The problem at this site on Rpo5, a subunit of archaeal RNA polymerase, was to satisfy a chemically mixed surface with one antibody Fv. Short helices, loops and a strand edge placed aromatic and aliphatic side chains among charged groups and exposed backbone, so a binder had to cover the greasy parts without burying polar groups unpaired. Every structure and every effect on binding described here was computed, not measured.

The target sequence was: MAKTKKIIVSKHDLIPQHSKLSQKDKQELFDHYQVTSHELPKIMISDTMVQKLGAQVNDVIKITRKSPTAGETIFYRAVADE

The starting Fv was: VH: DVQLQESGPSLVKPSQTLSLTCSVTGDSVSKFPWSWIRKFPGNRLEYMGYVESKGSHHYNPSLKSRISITRDTSKNQYYLDLNSVTTEDTATYYCANFFLNYWGQGTLVTVSA VL: DIVLTQSPATLSVTPGNSVSLSCRASQSVNNLLHWYQQKSHESPRLLIKAASKRFSGIPSRFSGSGSGTDFTLSINSVETEDFGMYFCQQYNDELFTFGGGTKLEIK

Predicted starting complex, target first:
Amino acid sequence: MAKTKKIIVSKHDLIPQHSKLSQKDKQELFDHYQVTSHELPKIMISDTMVQKLGAQVNDVIKITRKSPTAGETIFYRAVADE
Amino acid sequence: DVQLQESGPSLVKPSQTLSLTCSVTGDSVSKFPWSWIRKFPGNRLEYMGYVESKGSHHYNPSLKSRISITRDTSKNQYYLDLNSVTTEDTATYYCANFFLNYWGQGTLVTVSA
Amino acid sequence: DIVLTQSPATLSVTPGNSVSLSCRASQSVNNLLHWYQQKSHESPRLLIKAASKRFSGIPSRFSGSGSGTDFTLSINSVETEDFGMYFCQQYNDELFTFGGGTKLEIK
Repeated sequence: MAKTKKIIVSKHDLIPQHSKLSQKDKQELFDHYQVTSHELPKIMISDTMVQKLGAQVNDVIKITRKSPTAGETIFYRAVADE
Repeated sequence: DVQLQESGPSLVKPSQTLSLTCSVTGDSVSKFPWSWIRKFPGNRLEYMGYVESKGSHHYNPSLKSRISITRDTSKNQYYLDLNSVTTEDTATYYCANFFLNYWGQGTLVTVSA
Repeated sequence: DIVLTQSPATLSVTPGNSVSLSCRASQSVNNLLHWYQQKSHESPRLLIKAASKRFSGIPSRFSGSGSGTDFTLSINSVETEDFGMYFCQQYNDELFTFGGGTKLEIK
């Protein structure tokens, strides 16, 4: 099945954008930083945005927060079931 | 492999802007975030922030009114500007990748009249 | 901010003996803690990633343990090249913070 990157665009500035990395981009991140999903910050599978993206455990979520005062932040979290 | 090298002036006067360049080889500045860190006399390390392409950045709140981190993907470089410096900004400045597993050599910047 | 407190500030050891360095976090950082070594006039060198995983090329005498708020870096049979500063660093949230460091020096 062709993998479609789903981006949840918030109508509120306080809700960050979440997108699931493709398997290719995830592997590139892992290779680039020499990390596994266990070694990344976590986001729970029960998270509302993770559920909306249909992400599974060990998928990597790119989280982008836009702020008028702080600019844009980007962070990576691996989906965890605990 | 990945190498990072800081460059810029070693002496800056109070109230001026401290400007540094990080040159990256063996990797691209265009895809993942790149960081600046500084080490003060007395061995205290402070994470300053990072930049990603096209305005994706995050700054330590203690610096956010004075700091700007930018990149030039065509030169494979990224930059630190710290405005209105005081002697308290004297430190060794390092560039590093986002998760800090590769660091540059560091450059000492002294802020003095 | 997540504060990392390292102890002791200075640790004197005779080469060949083993030592442990402590890092305590003000709140849980799970396993998301790195250990660095920094010798005089050098940049920090990553030793241990994610609390317990040796980084590429790091000798097996270095090991890390702990999770949550309490972390330990162990150096088994210290060698003369190991003297220098050791820092912990957390990456649990977007604002990375460092411990104040432990100086390992010859006794």

Numbering is sequential along each chain. Binder residues are marked VH or VL, and the residues they contact belong to the target. Each mutant was built on the running best, initially the starting Fv.

The first mutant combined VH F32Y with VL E94I. VH F32 had rested against helix residues E28, L29, H32 and Y33, and VL E94 against F75. Against the target, the mutant was predicted to perform on par with the running best, which was retained. The tyrosine hydrogen-bonded to the L29 backbone but no longer packed on E28, and the isoleucine covered T73 and F75. The small gains and losses may have cancelled.

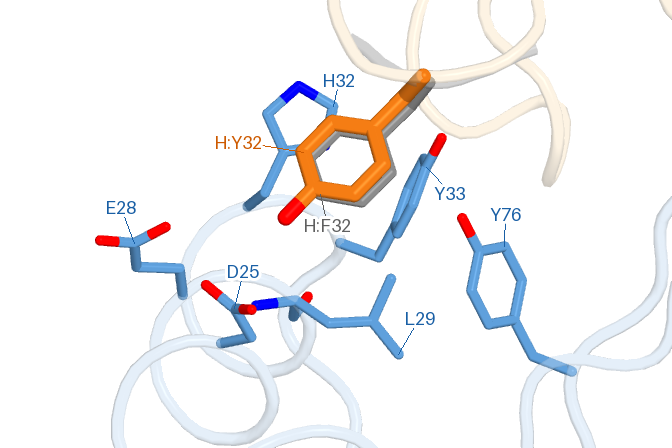
VH F32Y is shown near E28, L29, H32 and Y33, with the old side chain gray, the new one orange and target residues blue. Here and below, any dashes link polar atoms that lie close in one sampled model; a bond that most other predictions lack is treated as absent in the text.

Next came VH Y50S and Y102K with VL N31T and F96L. VH Y50 had hydrogen-bonded to the I74 backbone, VH Y102 to Q34, and VL N31 to the H38 backbone and side chain, while VL F96 lay against F75. Relative to the running best, this mutant was expected to bind worse and was dropped. It could not be placed reliably on the target. Shorter side chains may have fallen short of their partners, but no single change could be blamed.

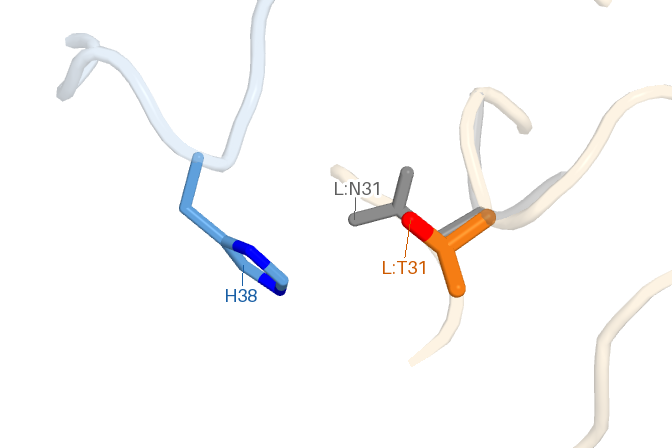
VL N31T is shown beside H38, with the mutant laid onto the earlier design's pose.

VH H58L was then combined with VL L32N, N92E and D93T. VH H58 had packed against T73, and VL L32 against L40 and P41. VL N92 only grazed P41, F75 and R77, and VL D93 grazed F75. The computed call was better, and all four changes entered the running best. VL E92 formed a salt bridge with R77 and hydrogen-bonded to it through its own backbone. VH L58 stayed on T73, VL N32 kept only P41, and VL T93 remained peripheral. Elsewhere, VH P33 and Y50 settled against I74, and VL E94 hydrogen-bonded to T73. Pairing the arginine with a carboxylate was a plausible contributor, though it was not isolated.

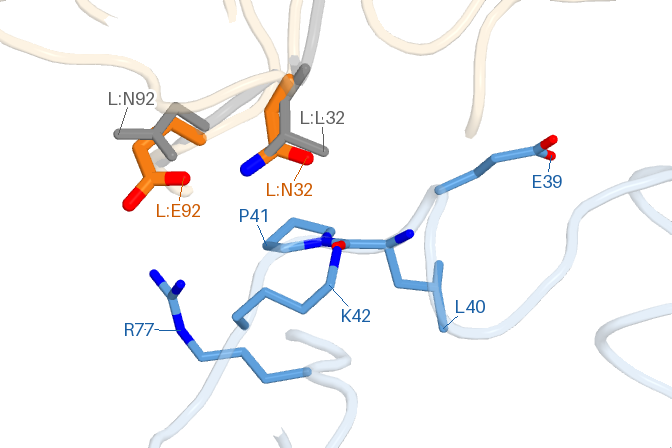
VL L32N and N92E are shown with L40, P41 and R77.

The following mutant carried VH F99L with VL N31L, Y91H and F96G. VH F99 had covered Y33 and L40, and VL N31 had bonded to the H38 backbone. VL Y91 had bonded to the E39 backbone while leaning on P41, and VL F96 by now only brushed F75. The set was a large predicted downgrade to binding and was discarded. No dependable pose emerged. Shrinking three aromatics may have hollowed out the middle of the interface, and leucine could not replace the asparagine's hydrogen bond.

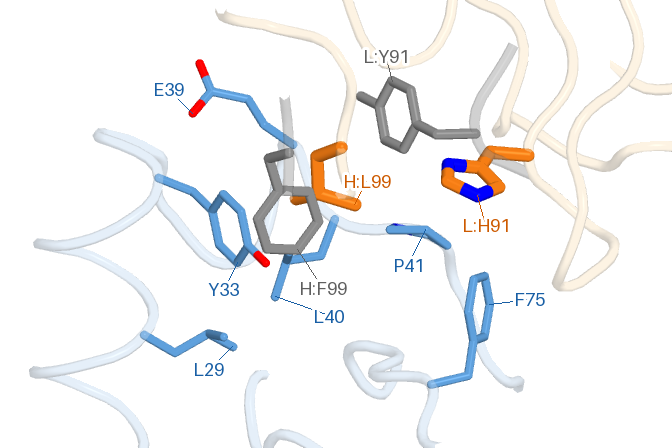
VH F99L and VL Y91H are shown among Y33, E39, L40 and P41.

VH S56D and H57T were tried with VL N32L and S56T. VH S56 had sat against E72, and VH H57 had bonded to the A70 backbone and paired main chain to main chain with E72. VL N32 touched P41, and VL S56 hardly reached Q34. Against the target, the mutant was modelled as performing worse than the running best and was set aside. VH D56 put a negative charge beside E72, and VH T57 lost the backbone bonds. Repulsion and a loosened strand edge probably outweighed the contacts gained by VL L32 with L40 and VL T56 with Q34.

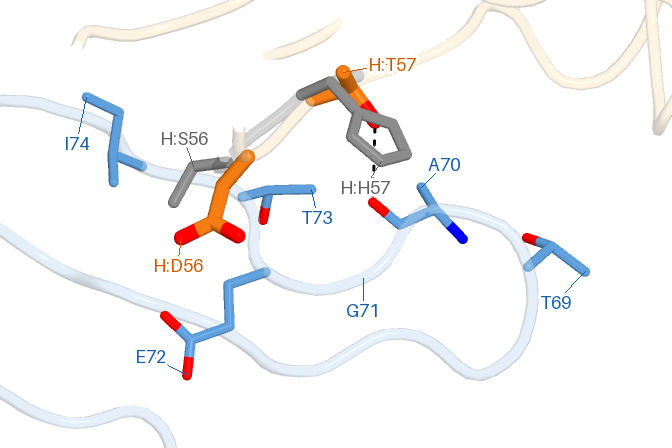
VH H57T and S56D are shown near A70, E72 and T73.

VH K31N and F32S both altered the first heavy-chain loop. VH K31 had formed salt bridges with D25 and E28, and VH F32 had covered E28, L29, H32 and Y33. Relative to the running best, the pair was predicted to bind far worse and was rejected. The model found no convincing placement, plausibly because charge pairing and aromatic packing on the same helix were removed together.

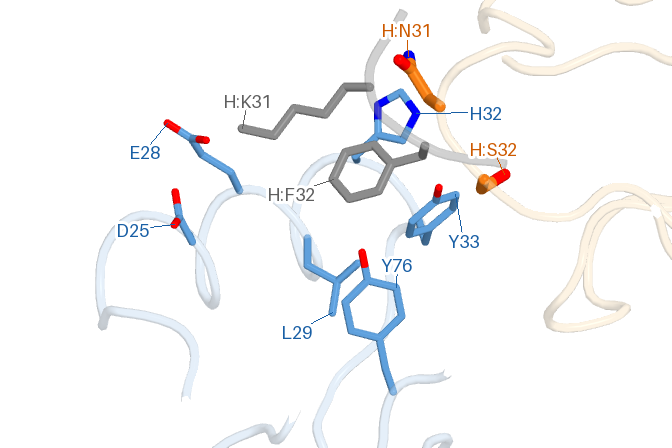
VH F32S and K31N are shown facing D25, E28, L29, H32 and Y33.

Then came two alanines, VH P33A and S56A, where the proline had packed on I74 and the serine on E72. The prediction came out better, making this the running best. VH A33 hydrogen-bonded through its backbone to Y33, VH A56 lay against E72 and T73, and VH W34 gained contact with H32. Replacing proline frees a backbone NH and relaxes the loop, which may have allowed the new bond, while a small nonpolar group seemed to fit the strand. Either change could have supplied the gain.

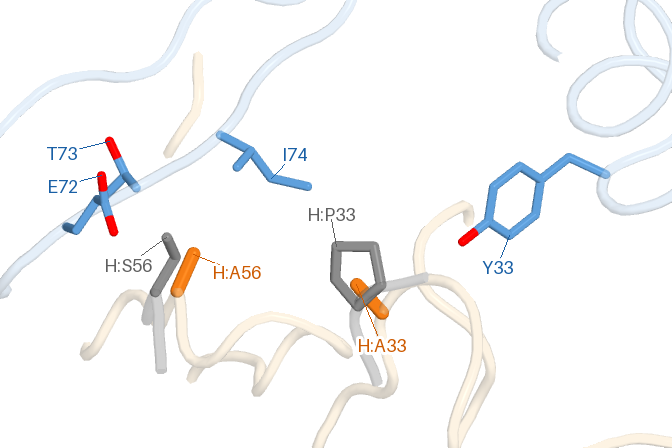
VH S56A and P33A are shown with Y33, E72, T73 and I74.

VH F98V was paired with VL T93Y. VH F98 had packed against Y33 and Y76, whereas VL T93 had scarcely touched F75. This amounted to a steep downgrade in predicted binding, and neither change was kept. With no trustworthy pose, the cause stayed open. The branched valine might have strained its loop, or the bulky tyrosine might have crowded its neighbours.

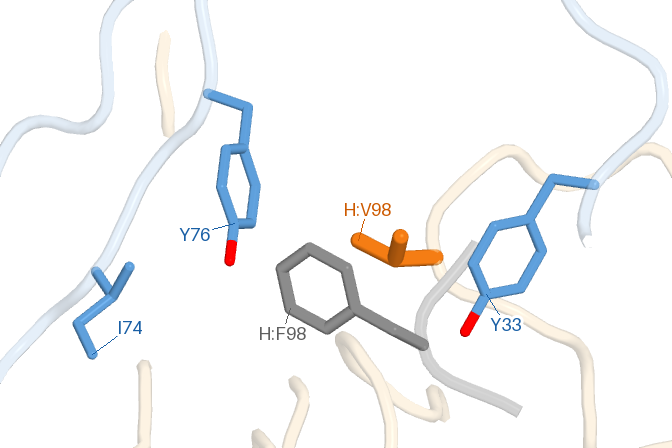
VH F98V is shown near Y33, I74 and Y76.

Two glutamines followed, VH D27Q and VL N31Q. VH D27 had packed on and hydrogen-bonded to H32, and VL N31 had bonded to the backbone and side chain of H38. Against the target, the mutant was expected to perform worse, so the running best stood. VH Q27 still touched H32 but without the bond, and VL Q31 held no stable contact. The longer side chains probably overshot the geometry these histidines required.

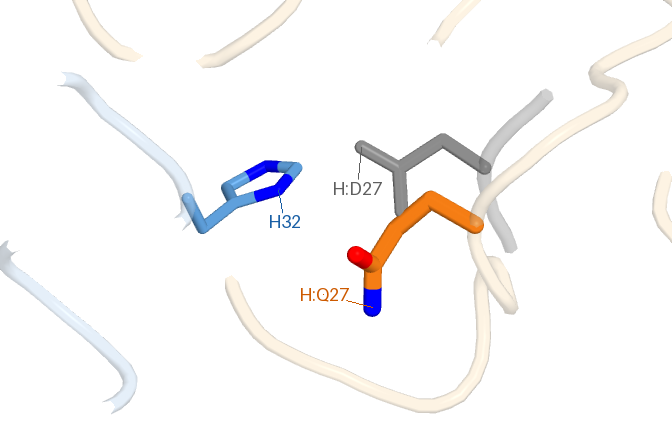
VH D27Q is shown beside H32.

VH A33P and VL E92N restored two starting residues. VH A33 had been making its backbone bond to Y33, and VL E92 its salt bridge and backbone bond to R77. Relative to the running best, the reversion was predicted to bind worse and was not adopted. The proline only skimmed Y33, and VH W34 left H32. The asparagine kept the backbone bond but lost the salt bridge. This supported the earlier readings of both positions without separating them.

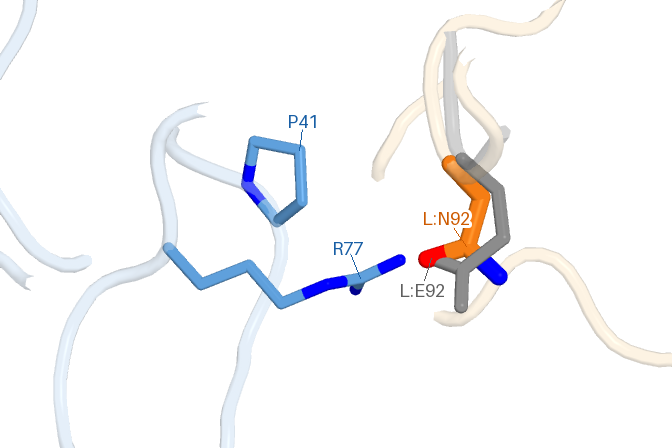
VL E92N is shown with P41 and R77.

In the next mutant, VH A56P and Y102I replaced an alanine lying on E72 and T73 and a tyrosine bonded to Q34. The computed verdict was far worse, and the mutant was dropped. VH P56 extended its packing to I74, but VH I102 made no lasting contact, and VH W34 came away from H32. The lost Q34 bond, or proline's restriction of the loop, may have cost more than the extra packing returned.

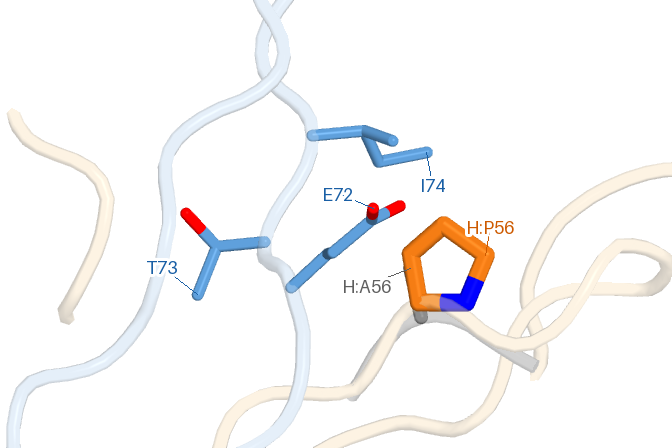
VH A56P is shown against E72, T73 and I74.

VH L58T came with VL F55L. VH L58 had packed on T73, and VL F55 had only brushed Q34. The pair was a large downgrade to modelled binding and was not carried forward. VH T58 kept T73 and added a bond to the E72 backbone, while VL L55 lost touch with the target. Nearby, VH A56 and VL E94 lost interactions with T73, and VH H57 its bond to A70. The new hydrogen bond may have come at the price of a poorer fit along the strand.

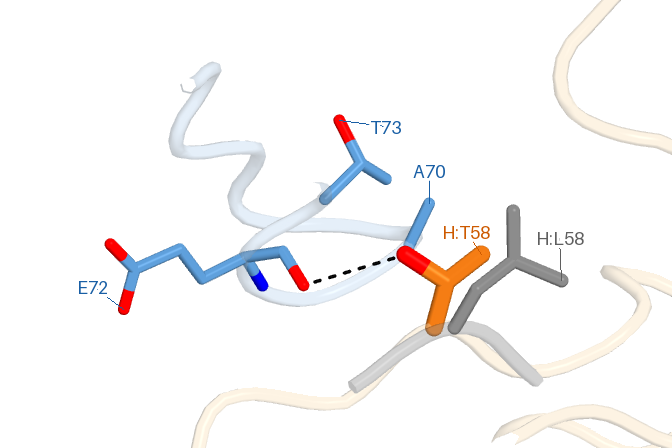
VH L58T is shown near A70, E72 and T73.

VH H57K was combined with VH F98G. VH H57 had bonded to the backbones of A70 and E72, and VH F98 had packed against Y33 and Y76. Against the target, the mutant was predicted to perform better, and it became the running best. VH K57 preserved the main-chain pairing with E72, while VH G98 made only glancing contact with Y33. VH F99 now reached V35, VL N31 bonded to K42, and VH A56 gained packing on I74 as VH Y50 lost it. Glycine may have let the loop settle closer, and lysine may have suited the acidic neighbourhood, although it formed no salt bridge. The ring at VH 98 was evidently dispensable here, so its loss alone was an unlikely explanation for the valine mutant.

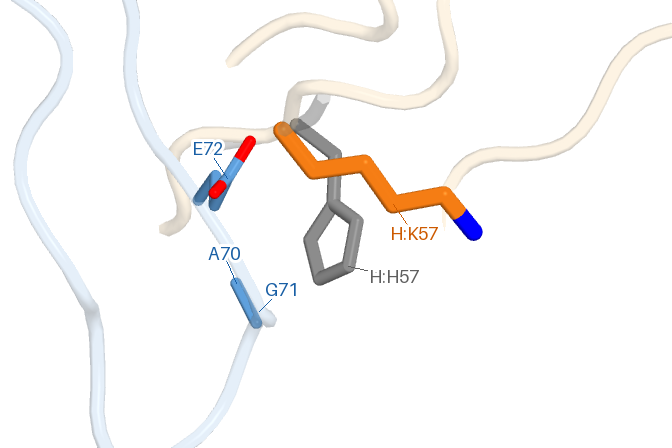
VH H57K is shown with A70, G71 and E72.

VH Y50W and Y102H exchanged the tyrosines that had bonded to the I74 backbone and to Q34, respectively. Relative to the running best, the mutant was expected to bind worse and was discarded. VH W50 packed on T73 and I74 without the backbone bond, and VH H102 kept the bond to Q34. New bonds appeared from VH E52 to Y76 and VH N101 to Q34, so the contacts explained the result only partly. The missing hydroxyl at VH 50 was the likeliest cost.

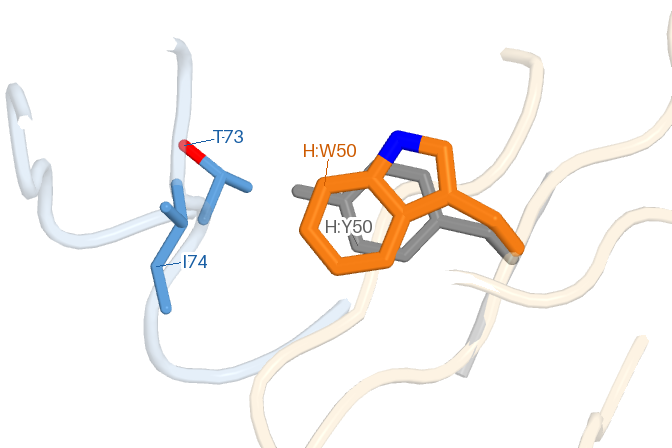
VH Y50W is shown beside T73 and I74.

VH N101Q was tried with VL N32L. VH N101 had bonded to the Y33 backbone, and VL N32 had touched P41. The computed call was worse, leaving the running best unchanged. The glutamine kept its bond and added packing on Y33, and the leucine again reached L40. However, VL N31 lost K42, and VL E92 lost its backbone bond to R77. The leucine may have displaced the neighbouring light-chain loops slightly.

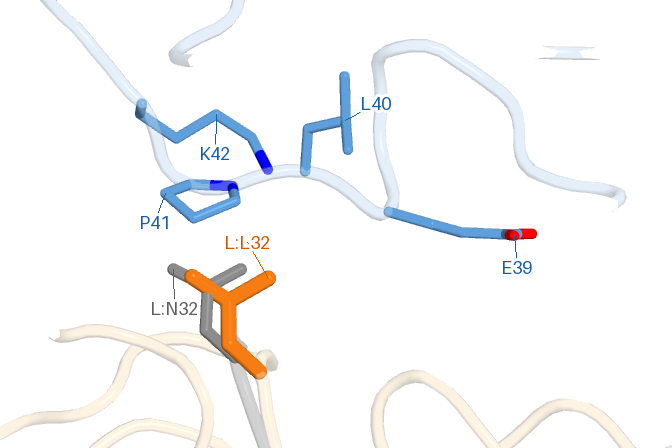
VL N32L is shown among E39, L40, P41 and K42.

Another mutant joined VH F32K and F99Y to VL K49N and E92Y. VH F32 had covered the helix from E28 to Y33, and VH F99 had packed on Y33, V35 and L40. VL K49 had bonded to the Q34 backbone and formed a salt bridge with E39, as VL E92 had with R77. The set was a severe predicted downgrade to binding and was rejected. It gave no reliable pose, probably because it removed both charge pairs while putting polar groups into hydrophobic contacts.

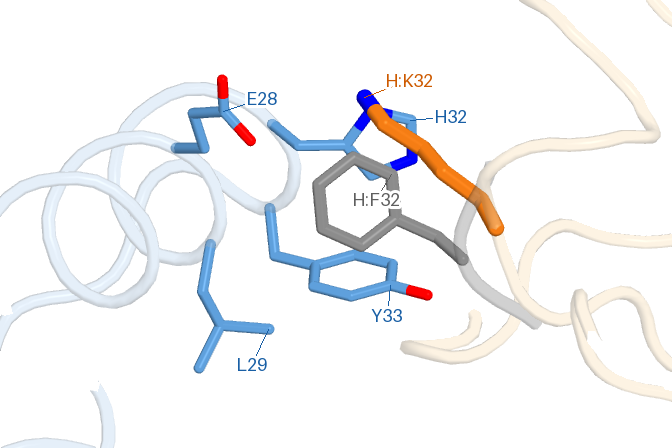
VH F32K is shown near E28, L29, H32 and Y33, with the mutant laid onto the earlier design's pose.

The best design overall was therefore the one that added VH H57K and F98G, having inherited VH P33A, S56A and H58L and VL L32N, N92E and D93T. It was predicted to bind far better than the starting Fv, with a confidently modelled interface.

Its sequence was: VH: DVQLQESGPSLVKPSQTLSLTCSVTGDSVSKFAWSWIRKFPGNRLEYMGYVESKGAKLYNPSLKSRISITRDTSKNQYYLDLNSVTTEDTATYYCANGFLNYWGQGTLVTVSA VL: DIVLTQSPATLSVTPGNSVSLSCRASQSVNNNLHWYQQKSHESPRLLIKAASKRFSGIPSRFSGSGSGTDFTLSINSVETEDFGMYFCQQYETELFTFGGGTKLEIK

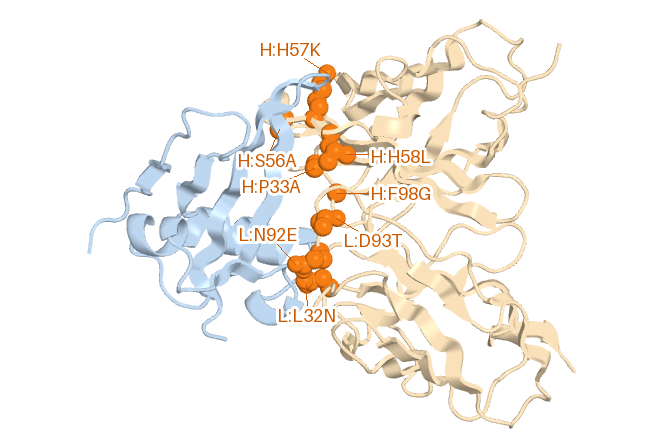
The whole final complex is shown with the target pale blue, the binder pale orange and side chains that differ from the start as orange spheres.

Since the changes always came in groups, preferences at single positions remained inferences. The predictions favored aromatic cover for the patch around L29, Y33, V35 and L40, supplied by phenylalanines at VH 32 and VH 99, with tyrosine apparently tolerated at VH 32. Around that patch they favored opposite charges, with VH K31 facing E28, VL K49 facing E39 and VL E92 facing R77.

They also favored polar side chains of the right reach: VH D27 for H32, VL N31 for H38 and K42, and VH Y102 for Q34. Exposed target backbone was met by VH Y50 at I74, VH N101 at Y33 and VL Y91 at E39. Along the strand, the preferred arrangement was a small VH A56, main-chain pairing through VH K57 and a leucine at VH 58 against T73. Alanine at VH 33, glycine at VH 98 and asparagine at VL 32 completed the preferred set.

The predictions argued against an acid beside E72, proline at VH 33 or VH 56, small or charged residues at VH 32, and extra packing bought at the expense of established hydrogen bonds and salt bridges.